Client: The target is regulatory protein RecX from the Patescibacteria group.

Target sequence: MFGALGIWLLVIMNKDLLSLLNKAYFFLKFRPRSEKEVRDYLYKKIKNKHWSRDDADKVLGELKEEDLIDDKKFIDWFVRARSTLKPKGQRVLTRELKQKGIADELIEKYFSENTVDEEGLALKILEKRWPRYRNLDSRKRFEKACRFLMSRGFNYDLIKQTINKMGTN

Starting minibinder: SDQERLEELLDRLERLVKEMAANPDGEGESELRDEIDRIIDEAEEIIARTGDQAGLRRLQFIKAIF

Predicted structure:
């Protein structure tokens, strides 16, 4: 039984496909990748080489069958990774996930099930930034803090509330 | 020589793979990835040409620990 299955797999995949597959395995070793990231990687690797687009698509299919590519798991990793290093509001996270090729319905489902604590995030990042504004008058301080938090994807009402919490100077 | 070049490539590969592992989503990841791929390709080419089994084992070890 075991020998027959192994022989069957070798007949299906040639040495050159295994080489391309091994490059993809190493690409996936460092962090989760979206399906689009892996496809873009494979299409780049076959350019001006003996591999065809069909070869890259076969490798991509194999990686999906092995559950090594999973856009649902990628979203979870992506959002958690951003929460630690550079917290961002849901609006910016959604835009970035779309750029990674994640389907809109997967993004919507994720955030419907995993509410982002935007109040806590906005406060956390403003507290770190606030000392940089120490020597500004209150109007300039508000303007810089507002611009900063808007660039991170937070809405104006939340930004105003967050700045008011810092209002003790 | 091929041996000296292979040693340089594997030393550099080990450093770059450690850098990638430390910050796999960092700025410049794509460029670092491309450089790693080029080094692996050249190292594999030298190994195939020379039959250097010690070099092959070191290459496989670097790829496996990260």

Consultant: All structures and effects discussed here are computed, with each design judged at its predicted interface rather than measured.

Client: What does K63->E do in the binder's third helix?

Consultant: It is predicted to weaken binding. Lysine and glutamate both rest against target F26, and binder F66 gains contact with target F30, so the contacts don't explain the loss. K63 stays.

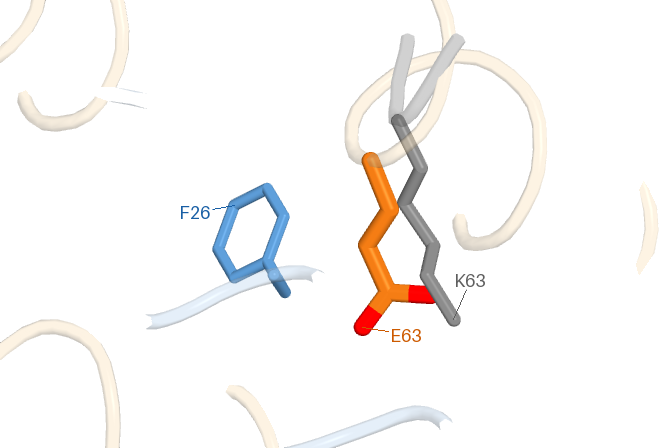
K63->E beside target F26, with the old side chain gray, the new one orange and target residues blue. These views use one predicted model apiece and draw its polar contacts as dashes; only those that persist from model to model count as bonds in the text.

Client: And P24->Q, in the loop after the first helix?

Consultant: That is predicted to be very damaging. Proline lies against target F30 and R31, and its backbone hydrogen-bonds to R31. The variant has no reliable docked position, perhaps because the rigid proline ring holds this loop in shape.

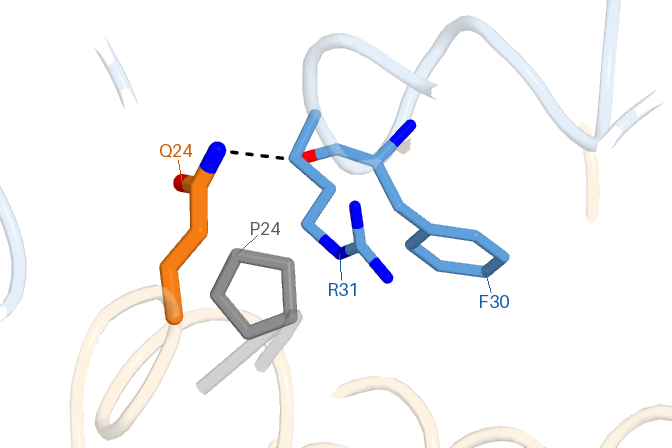
P24->Q with target F30 and R31.

Client: How about D37->Q in the second helix?

Consultant: It is far inferior by the score. Aspartate hydrogen-bonds to target Y41 and forms a salt bridge with target K45. Glutamine is longer and neutral, so it cannot form that bridge, and the complex can no longer be modelled with confidence.

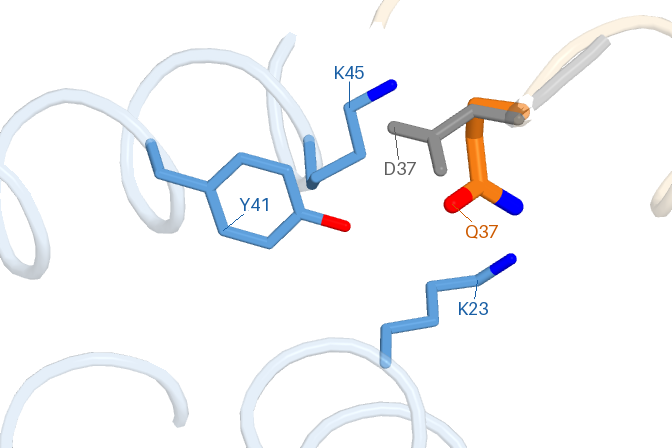
D37->Q laid onto the earlier design's pose, with target K23, Y41 and K45.

Client: What happens with F66->N at the binder's C-terminus?

Consultant: This variant is predicted to bind more tightly. Phenylalanine only grazes target K29 and F30, whereas asparagine hydrogen-bonds to K29. The backbone of binder I65 also bonds to K29, and binder D37 settles against target K45. A small polar group seems to suit the lysine better than a loosely placed ring. This becomes the template, the design that further changes build on.

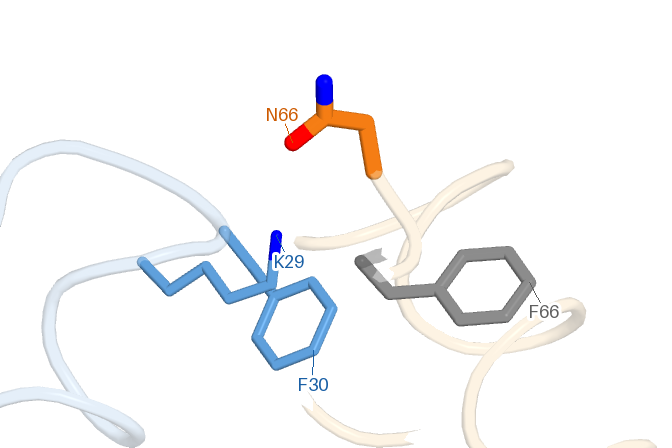
F66->N with target K29 and F30.

Client: What about E44->Q in the second helix?

Consultant: It is predicted to be very harmful. Neither side chain makes lasting contact with the target, so the contacts offer no explanation. The negative charge may matter at a distance, since this target surface is rich in lysine and arginine.

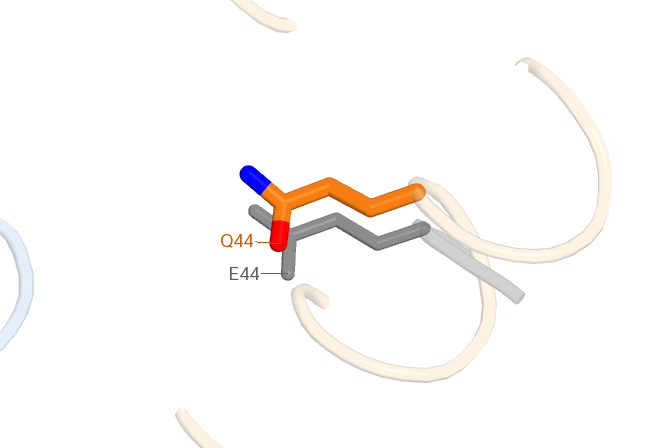
E44->Q, with no target residue close enough to draw.

Client: And the binder's R33->M, in the same helix?

Consultant: That is predicted to strengthen binding greatly. Arginine lies against target F27, F30 and Y41, but brings its positive charge near the target's own R33. Methionine nestles among target F26, F27 and F30, probably both relieving the repulsion and giving the rings a flexible, nonpolar partner. Binder E29 gains a salt bridge to target R31 and binder S30 a hydrogen bond to target K44, though the I65 backbone bond is lost. The template now carries M33 and N66.

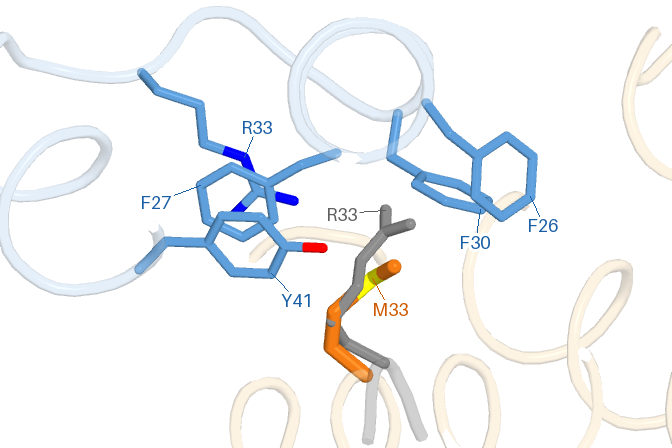
Binder R33->M with target F26, F27, F30, R33 and Y41.

Client: How does D37->E fare?

Consultant: It is inferior by the score. Glutamate keeps the bonds to target Y41 and K45, and the I65 backbone bond returns. However, three binder links disappear: D25 to target R31, S30 to target K44, and D34 to target K45. The extra length may nudge the surrounding network out of line.

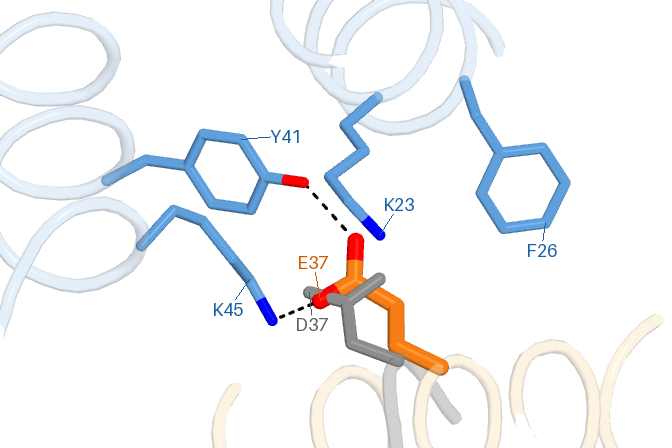
D37->E with target K23, F26, Y41 and K45.

Client: And D37->A?

Consultant: Weaker binding is predicted. Alanine hardly reaches target Y41 and K45 and bonds to neither, and the same S30 and D34 links vanish. The three replacements suggest that both aspartate's charge and its length matter, though the contacts don't show why glutamine costs the most.

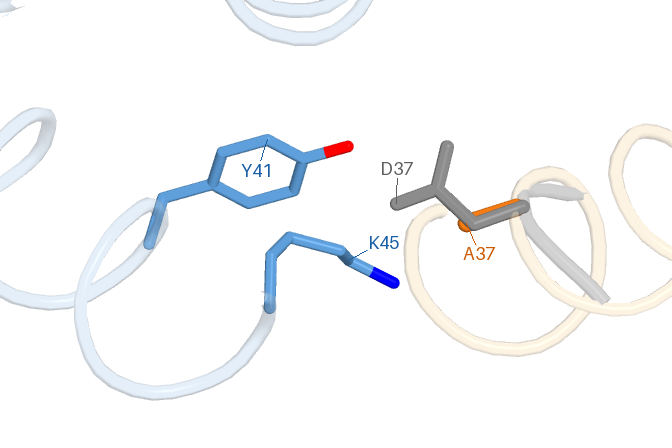
D37->A with target Y41 and K45.

Client: What does E29->L do, early in the second helix?

Consultant: It is predicted to be severely damaging. Glutamate forms salt bridges with target R31 and R33. Leucine has no charge to offer those arginines, and no dependable binding arrangement emerges.

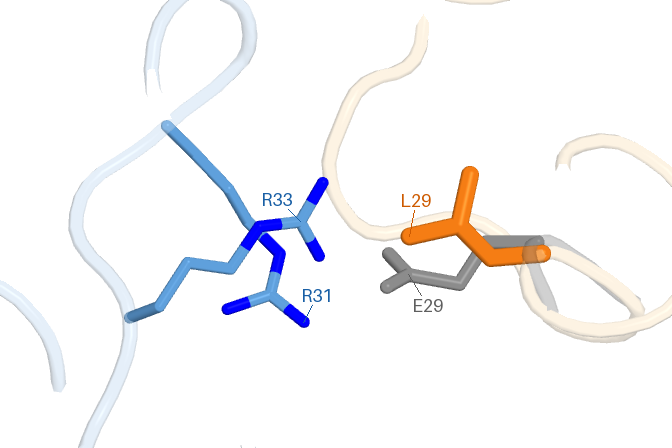
E29->L laid onto the earlier design's pose, with target R31 and R33.

Client: What about D25->P in the loop?

Consultant: The variant is predicted to bind more weakly. Aspartate touches target W77 and forms salt bridges with target R31 and R82, while proline keeps no stable contact. Binder P24 also loses its hold on target F30 and R31, suggesting that the whole loop shifts.

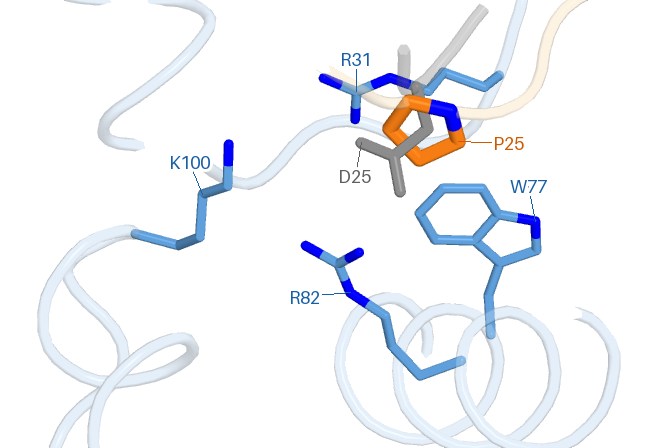
D25->P with target R31, W77, R82 and K100.

Client: And D25->E?

Consultant: It is predicted to be tolerated. Glutamate gives up the salt bridge to target R31 but still touches R31 and W77 and pairs with R82. An acid of either length appears to serve here. With no clear gain, the template keeps D25.

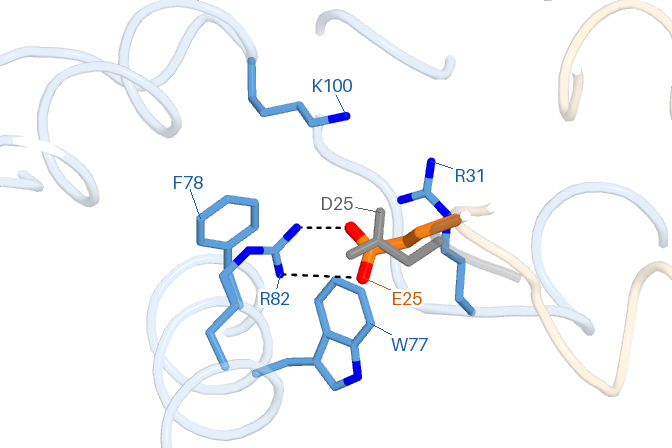
D25->E with target R31, W77, F78, R82 and K100.

Client: How about F61->R in the third helix?

Consultant: It is about level by the score. Neither residue consistently touches the target, which may be why so different a side chain matters so little. F61 remains.

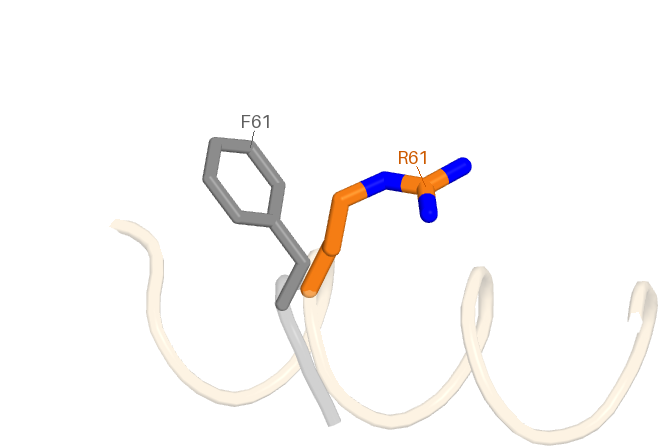
F61->R, with no target residue near enough to show.

Client: What of I65->V, near the C-terminus?

Consultant: That is predicted to be harmless. Valine sits against target F26, K29 and F30 just as isoleucine does, so the smaller branched side chain seems sufficient. The template retains I65.

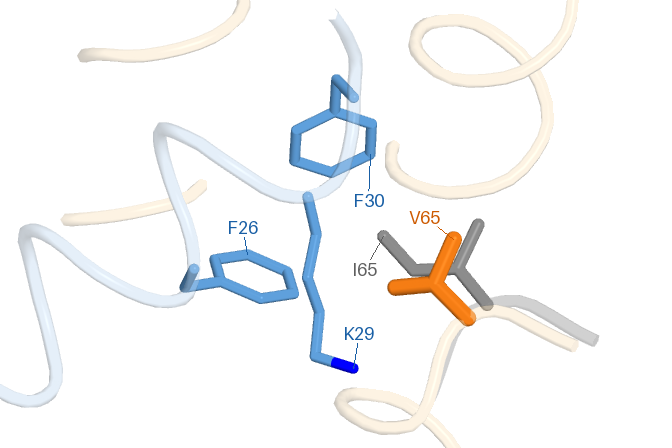
I65->V with target F26, K29 and F30.

Client: And A21->M in the first helix?

Consultant: Predicted binding is essentially unchanged. Both residues touch target F30, and the longer methionine finds no further partner. A21 stays.

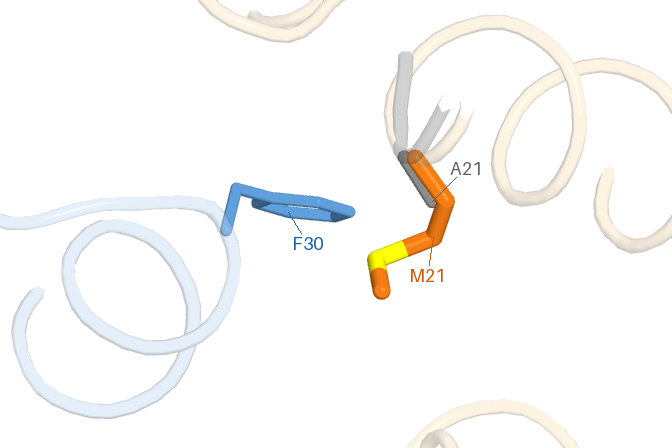
A21->M with target F30.

Client: What does I36->F do in the second helix?

Consultant: It is predicted to be harmful. Isoleucine only brushes target F26, while phenylalanine presses against both F26 and F30, so contact actually grows. That doesn't explain the loss, although the bulky ring might crowd the binder's own packing.

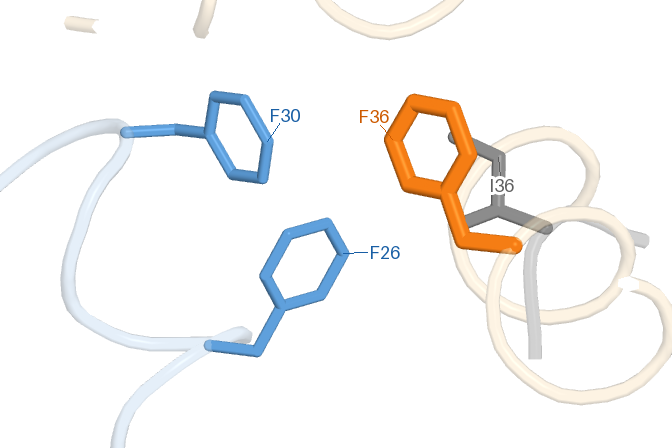
I36->F with target F26 and F30.

Client: How does E29->D compare?

Consultant: It is inferior by the score, even though aspartate keeps the salt bridges to target R31 and R33. The shorter side chain may meet them at a poorer angle, or aspartate may suit the helix less well.

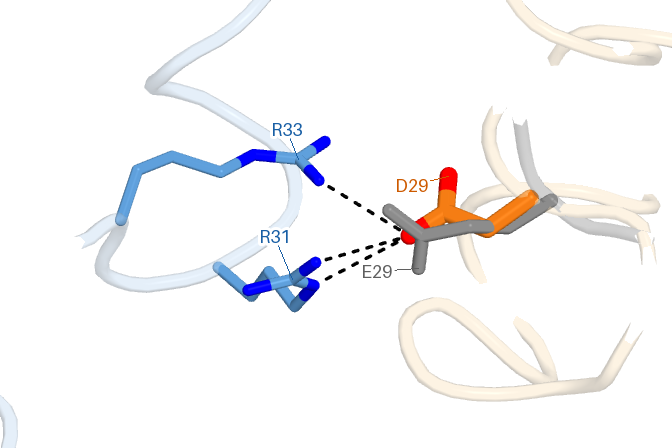
E29->D with target R31 and R33.

Client: And D34->P, within the second helix?

Consultant: Much weaker binding is predicted. Aspartate pairs with target K44 and K45, and proline holds neither. Binder P24 also comes away from target F30 and R31. New salt bridges, from binder D41 to target K45 and binder E44 to target K23, don't compensate. Proline probably distorts the helix as well as removing the charge.

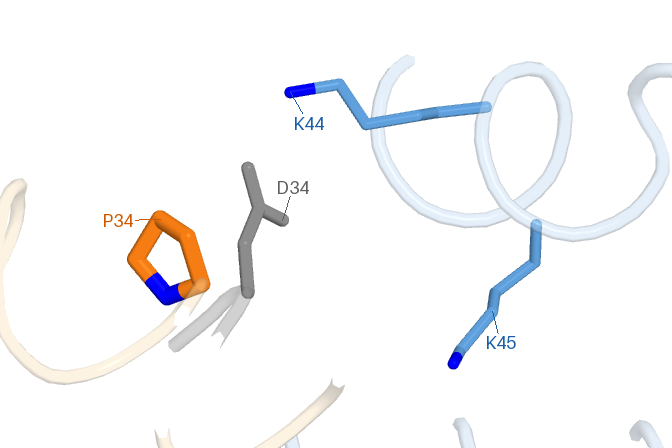
D34->P with target K44 and K45.

Client: What about E29->Y?

Consultant: It is predicted to be damaging. Tyrosine lies against target R33, but both salt bridges are gone. That contact may be why it costs less than leucine, yet no replacement matches glutamate's combination of charge and reach.

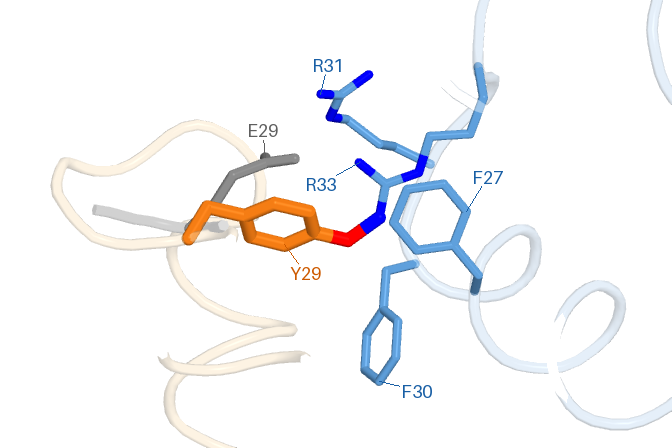
E29->Y with target F27, F30, R31 and R33.

Client: Which design is best overall?

Consultant: The template carrying F66->N and R33->M. It is far superior to the start by the score, and its interface is predicted with confidence.

Final sequence: SDQERLEELLDRLERLVKEMAANPDGEGESELMDEIDRIIDEAEEIIARTGDQAGLRRLQFIKAIN

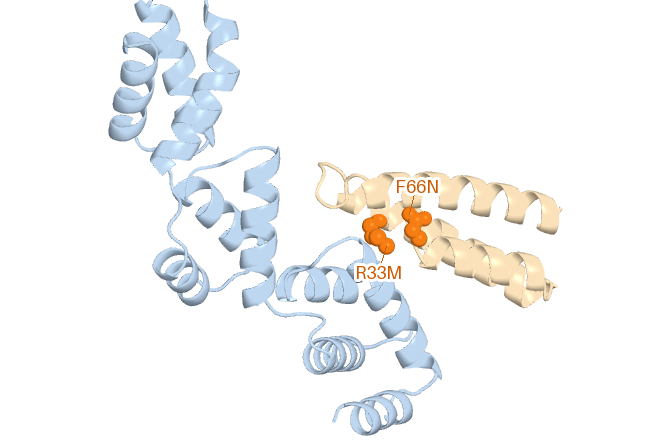
The whole final complex, with the target pale blue, the binder pale orange and side chains that differ from the start as orange spheres.

Client: So what does this target want from a binder?

Consultant: The predictions favor nonpolar cover for its aromatic patch, F26, F27 and F30, surrounded by acids for its lysines and arginines. On the binder, M33 sits in that patch, supported by V17, M20, A21, P24, I40, K63 and I65. Position 21 accepts methionine, and position 65 accepts valine.

Around the patch, they favor aspartate or glutamate at binder position 25 for target R82, and glutamate at 29 for target R31 and R33. Aspartate is preferred at 34 for target K44 and K45, and at 37 for target Y41 and K45. Binder D41 pairs with target K23, and asparagine at 66 suits target K29.

They argue against arginine at binder position 33, phenylalanine at 36, glutamate at 63, proline at 25 or 34, and the loss of P24. They also disfavor neutralizing the binder's acids at 25, 29, 34 and 37, or even E44, which makes no lasting contact with the target.